Client: Which surface of the target does this binder cover?

Consultant: An exposed strand near the start of the chain, with neighbouring loops and helices. The target is a bifunctional aldehyde dehydrogenase/enoyl-CoA hydratase from Pseudomonadota, possibly one domain of it. Every structure here, and every verdict on binding, is computed rather than measured.

Client: The target sequence is: MRYLEDFSPGQVYRFRSAPMSADSIKAFAEEWDPQRLHTDEDYATAIHGSLIASGFQTMLEVFRPIMAEMMVDVANIGGMGFENLRWLRPVRPNEPLDVELTVNAVTPSKSKPDRGVLHYTLSAKNPEGEVVFSTDTPMMILRKQNDTD

The starting minibinder, 82 residues long, is: HIPKVELKFEGEVSEELKEATRKLARGFSLDATLRVVLDGDKYTFTVRKPRGSEVVNIVSAKASLEELIDAIRKLLSAFPPN

This is the structural model for those sequences.
Amino acid sequence: MRYLEDFSPGQVYRFRSAPMSADSIKAFAEEWDPQRLHTDEDYATAIHGSLIASGFQTMLEVFRPIMAEMMVDVANIGGMGFENLRWLRPVRPNEPLDVELTVNAVTPSKSKPDRGVLHYTLSAKNPEGEVVFSTDTPMMILRKQNDTD
Amino acid sequence: HIPKVELKFEGEVSEELKEATRKLARGFSLDATLRVVLDGDKYTFTVRKPRGSEVVNIVSAKASLEELIDAIRKLLSAFPPN
Repeated sequence: MRYLEDFSPGQVYRFRSAPMSADSIKAFAEEWDPQRLHTDEDYATAIHGSLIASGFQTMLEVFRPIMAEMMVDVANIGGMGFENLRWLRPVRPNEPLDVELTVNAVTPSKSKPDRGVLHYTLSAKNPEGEVVFSTDTPMMILRKQNDTD
Repeated sequence: HIPKVELKFEGEVSEELKEATRKLARGFSLDATLRVVLDGDKYTFTVRKPRGSEVVNIVSAKASLEELIDAIRKLLSAFPPN
């Protein structure tokens, strides 16, 4: 189990997302975000040169490797939101993303000594190295107990 | 299969840091490569898993041995054990 004290500003985690198929993009969009950009290949191609993924699907696919490989062992007690959320460029079928989590700050709680805030930035780059997604997110996590000083 | 940390040192890394790093890494049951690179006045520490996920930290080469080892320990702990 990892706690607040296991994080330091300047740590950078890197992951690779699985690419989304055109069928996956359409299926997600049909349920959650049925805009023609995400469901109609002819319409999307006329505007963006291909079908493009819903920004929400991209966000979830960025989370997938982070959750599976890192966060599962963190003493997380709640997310505190998404700040400066940007969908900066189209995400296309069969494009894996290079996912990066940067630890910006670690802030112990002054009022509740058993916890603090991990401040981090999420970003994802396409195969061309362009940033397609970014957000800043604070997360409340526990401090290690039994610290005698 | 026995999970282990493969160590790679690049640059003029002191024998003291190398030995302390080897000792630390033996306590981890993790399939990964730990790369310790000294370039100029900075260390770059990287723990990389076989499927390509990694964690990196850059630390001043003027940091104490204790600070350097603490930074490495945090990276080795960054991923769940096998």

Would swapping it for the F79->N mutant improve our hit against the target?

Consultant: No, a large predicted setback. Binder loop residue F79 only grazes the target's F15 and E69, yet with asparagine there is no reliable bound model. The ring may cover hydrophobic surface or support the loop in a way a small amide cannot.

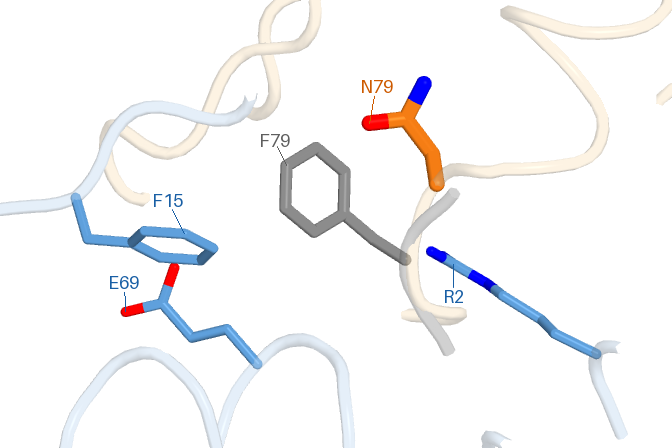
F79->N near target R2, F15 and E69, with the old side chain gray, the new one orange and target residues blue. These views use one predicted model apiece and draw its polar contacts as dashes; the text counts only contacts that most of the models share.

Client: Does A78->Y make this a better binder?

Consultant: No, a far worse one by prediction. A78, in the binder's second helix, rests against target Y13 and hydrogen-bonds through its backbone to target R2. The mutant cannot be placed with confidence, probably because tyrosine is too bulky.

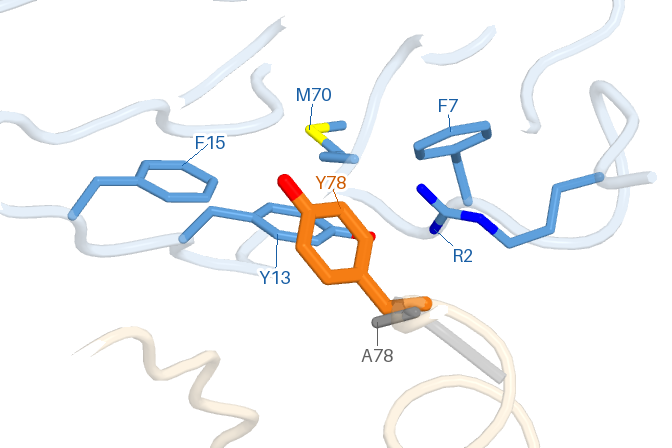
A78->Y laid onto the earlier design's pose, near target R2, Y13 and F15.

Client: Suppose someone swaps in V55->E. Is that an upgrade for binding?

Consultant: No, a steep predicted downgrade. V55, on the binder's fourth strand, lies against target Y13. Glutamate yields no convincing complex, plausibly because it puts a charge where a nonpolar side chain covers an aromatic ring.

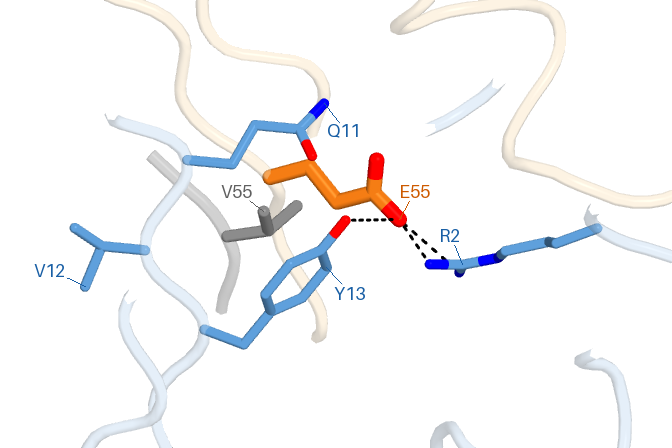
V55->E beside target Q11, V12 and Y13.

Client: What does K49->F do to affinity for the target?

Consultant: It sharply reduces predicted affinity. K49, on the binder's third strand, just reaches target E69, and with phenylalanine the binder's placement becomes uncertain. Losing a positive charge near that acid may be responsible.

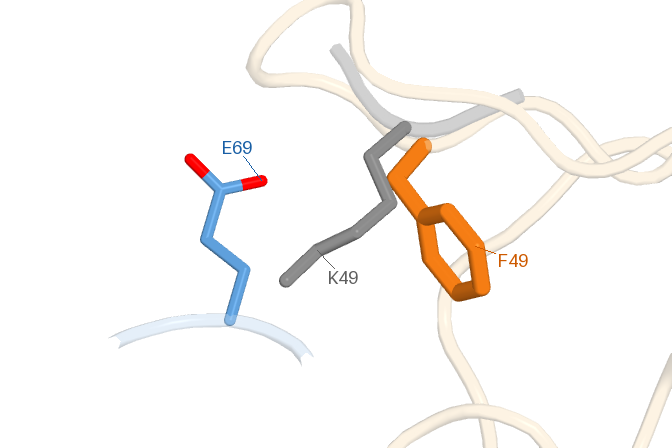
K49->F with target E69.

Client: True or false: the E66->A mutant binds less tightly than the incumbent, our best design so far.

Consultant: False; predicted binding is roughly equal. Neither residue at this spot in the binder's second helix keeps contact with the target. A salt bridge appears between binder K49 and target E69, without evident benefit. The starting design remains the incumbent.

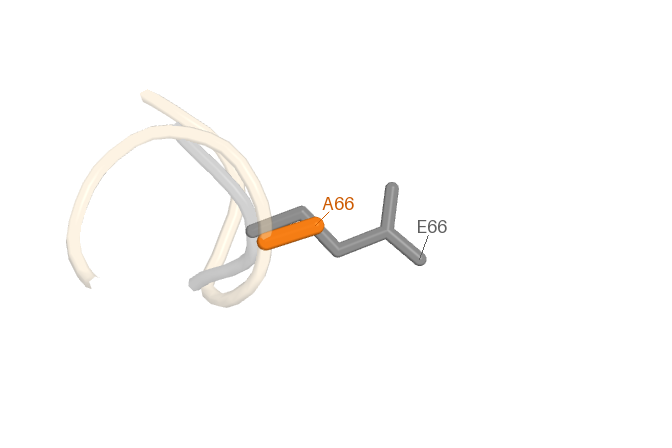
E66->A, with no target residue close enough to draw.

Client: Would swapping the incumbent for the P80->I mutant improve our hit?

Consultant: Yes, a predicted improvement. The binder's loop proline sits against target E69 and D73. Isoleucine keeps those contacts, reaches target M70 and adds a backbone hydrogen bond with E69, probably helped by having the backbone NH that proline lacks. Binder K49 also forms its salt bridge with target E69. This mutant becomes the incumbent.

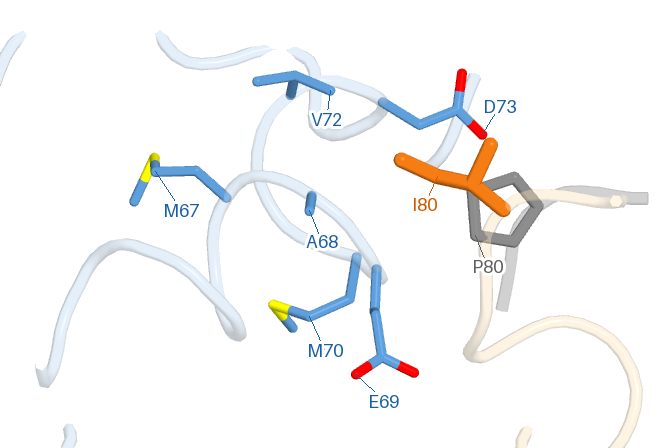
P80->I among target E69, M70 and D73.

Client: Does K74->T make it a better binder?

Consultant: No, a much worse one in the predictions. From the binder's second helix, K74 hydrogen-bonds to the target's S8 and E5 backbone while lying along its D6. Threonine gives no dependable pose and is probably too short to span that site.

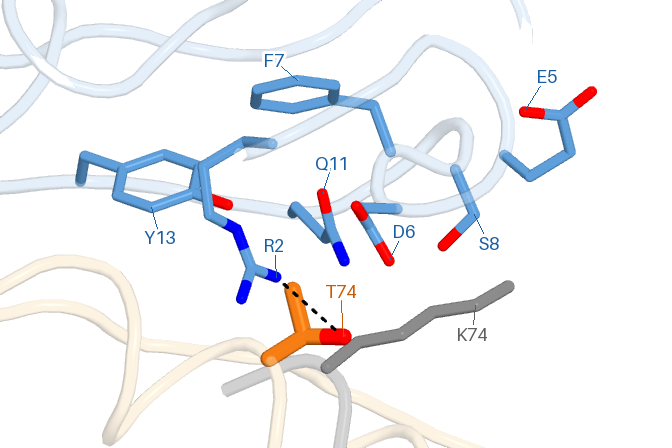
K74->T near target E5, D6 and S8.

Client: Suppose it is K74->R instead. Would that be an upgrade?

Consultant: No, a large predicted downgrade. Arginine keeps the bond to target E5 but loses D6 and S8, and binder L75 comes away from target Q11. Positive charge alone seems insufficient, with lysine's shape mattering too.

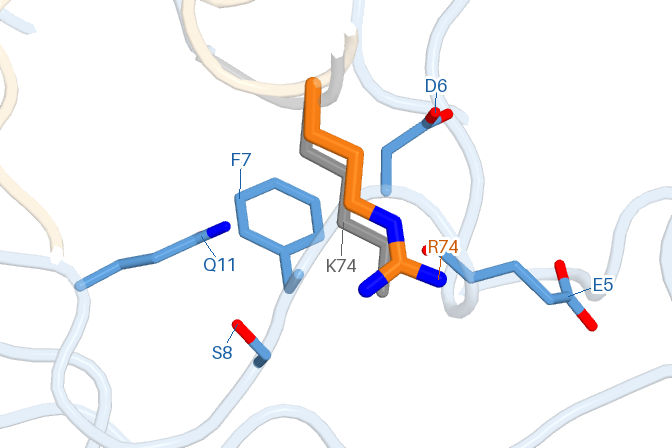
K74->R near target E5, D6, S8 and Q11.

Client: What does K49->E do to affinity?

Consultant: It is predicted to reduce it greatly. The incumbent's K49 forms a salt bridge with target E69, whereas the mutant has no trustworthy bound arrangement. Like charges may repel, though the phenylalanine result suggests that losing lysine is already costly.

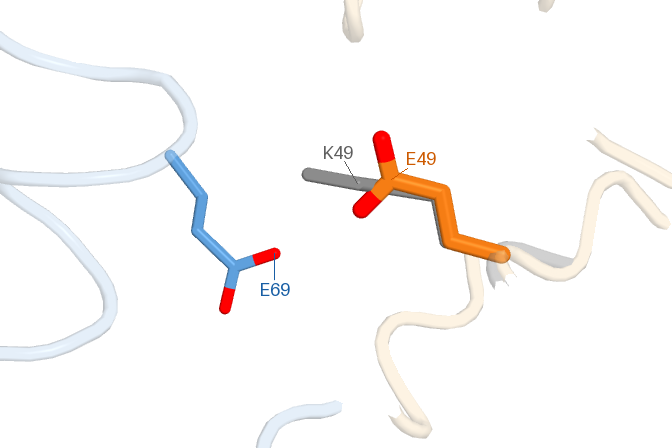
K49->E laid onto the earlier design's pose, with target E69.

Client: True or false: the A78->G mutant binds less tightly than the incumbent.

Consultant: False; it is predicted to bind more tightly. Glycine keeps the backbone bond to target R2 and gives up alanine's contact with target Y13. The contacts don't explain the gain, although the tyrosine result also suggests that space is tight. The change joins I80 in the incumbent.

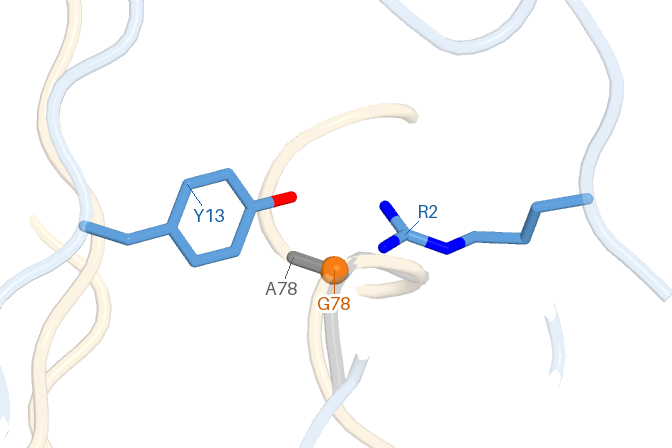
A78->G beside target R2 and Y13.

Client: Would trading the incumbent for the N57->Q mutant improve our hit?

Consultant: Yes, a computed improvement. Both amides, on the binder's fourth strand, lie against target Q11, but glutamine also hydrogen-bonds to the backbone of target P9, presumably thanks to its extra length. Binder S77 regains the backbone bond to target R2 seen in the starting design. Q57 is carried forward.

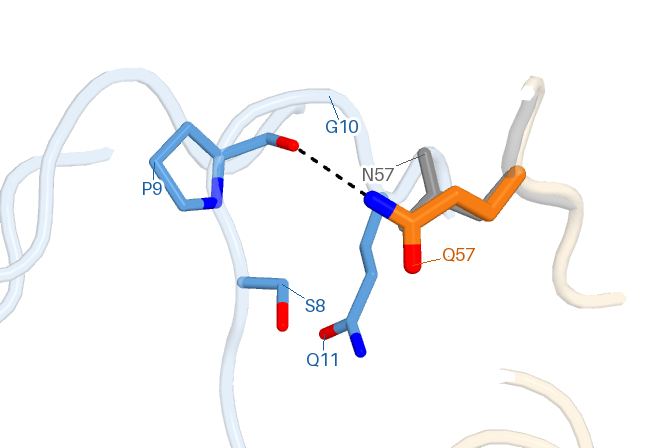
N57->Q near target P9 and Q11.

Client: Does E54->Q make this a better binder?

Consultant: No, a worse one as modelled. E54, on the binder's fourth strand, meets target R14 through backbone pairing, side-chain packing and a salt bridge. Neutral glutamine loses only the salt bridge, which suggests that the charge contributes.

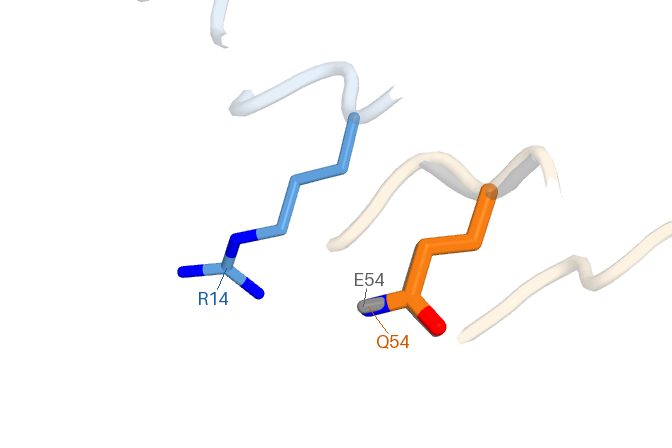
E54->Q with target R14.

Client: Suppose someone swaps in E54->I. Is that an upgrade?

Consultant: No, a severe predicted downgrade. The pairing with target R14 gives way to an uncertain placement. Isoleucine lacks both the charge and the flexible, polar character that glutamine retains, which may explain the larger loss.

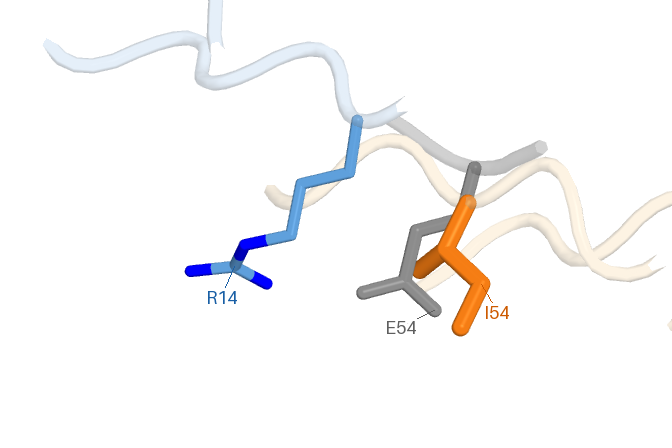
E54->I laid onto the earlier design's pose, with target R14.

Client: What does S53->E do to affinity?

Consultant: Predicted affinity drops steeply. S53, on the same binder strand, hydrogen-bonds to target E69, and no credible complex emerges with glutamate. It likely puts a larger, repelling acid where a small hydroxyl fits.

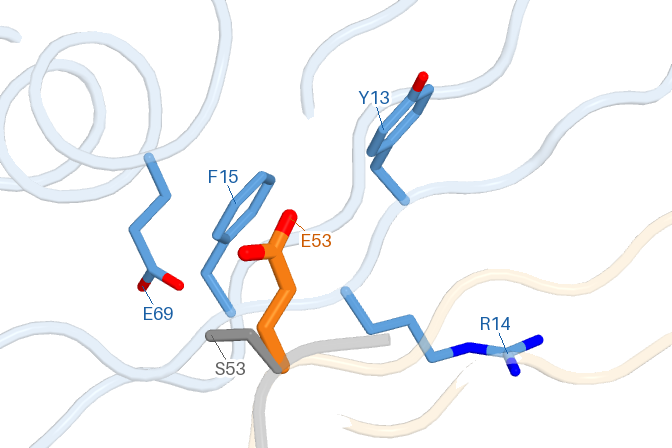
S53->E laid onto the earlier design's pose, near target F15 and E69.

Client: True or false: the L75->I mutant binds less tightly than the incumbent.

Consultant: False; computed binding is about equal. L75, in the binder's second helix, leans on target Q11, while isoleucine only brushes it. Looser packing seems tolerable here. The incumbent keeps leucine.

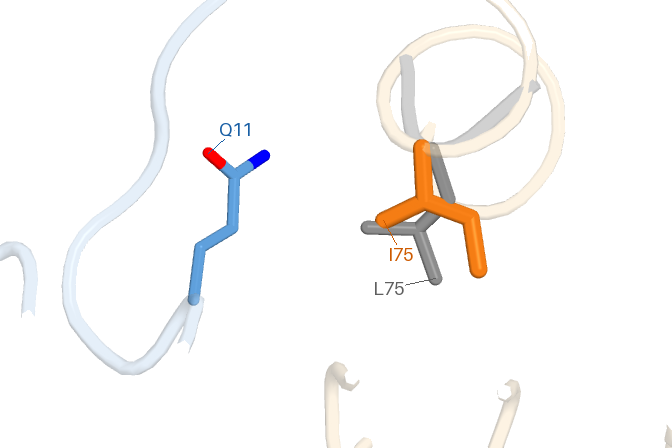
L75->I with target Q11.

Client: Would E66->A, now made on the current incumbent, improve our hit?

Consultant: No, the prediction is again a lateral move. Neither side chain engages the target consistently, and the binder keeps E66.

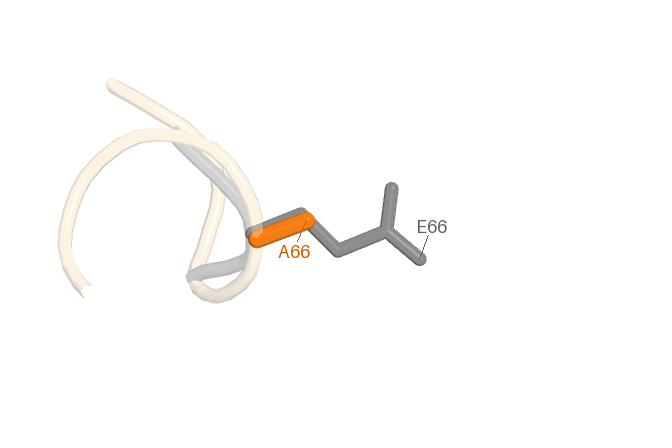
E66->A, with no target residue near enough to show.

Client: Does L75->E make this a better binder?

Consultant: No, a far worse one by prediction. Glutamate replaces leucine's packing against target Q11 with a hydrogen bond, while binder Q57 loses its bond to target P9. Since isoleucine is tolerated, the position probably needs a nonpolar side chain.

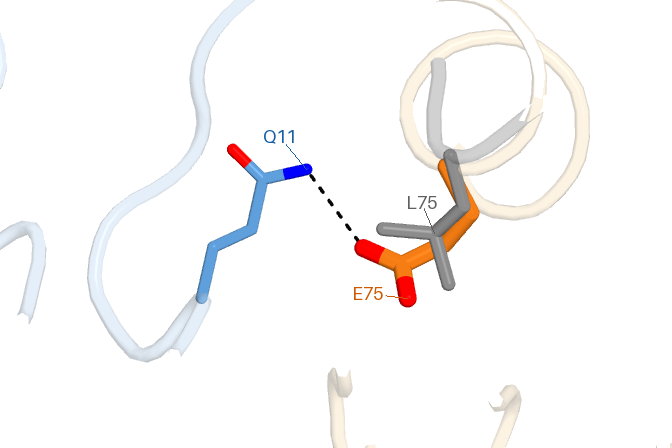
L75->E beside target Q11.

Client: Which design comes out best overall?

Consultant: The one carrying P80->I, A78->G and N57->Q. It is predicted to bind far better than the starting design, with a confidently modelled interface. Its sequence is: HIPKVELKFEGEVSEELKEATRKLARGFSLDATLRVVLDGDKYTFTVRKPRGSEVVQIVSAKASLEELIDAIRKLLSGFIPN

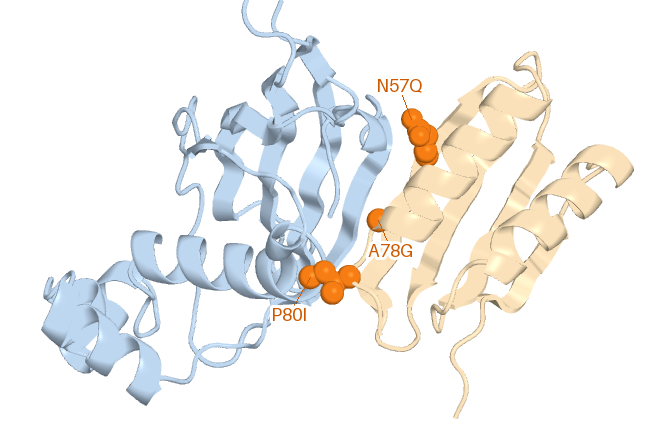
The final complex, with the target pale blue, the binder pale orange and side chains that differ from the start as orange spheres.

Client: So what does this target want from a binder?

Consultant: The predictions favor a strand that pairs with the target's own, through backbone bonds from binder 54 and 56 to target R14 and V12. Along it, they favor a small hydroxyl at 53 for target E69, an acid at 54 for target R14, a nonpolar residue at 55 over target Y13, and glutamine at 57 to reach target P9.

Elsewhere on the binder, they favor lysine at 49 for target E69, lysine specifically at 74 for target E5, D6 and S8, an aliphatic residue at 75 and glycine at 78. In the following loop, they favor phenylalanine at 79, which in the final model lies against target Y13, F15 and E69, and isoleucine at 80, which offers both packing and a backbone bond.

They argue against acids at binder 49, 53, 55 and 75, bulk at 78, a small polar residue at 79, and removing the charge at 49 or 54. Even a conservative swap, such as arginine at 74, can carry a large predicted cost.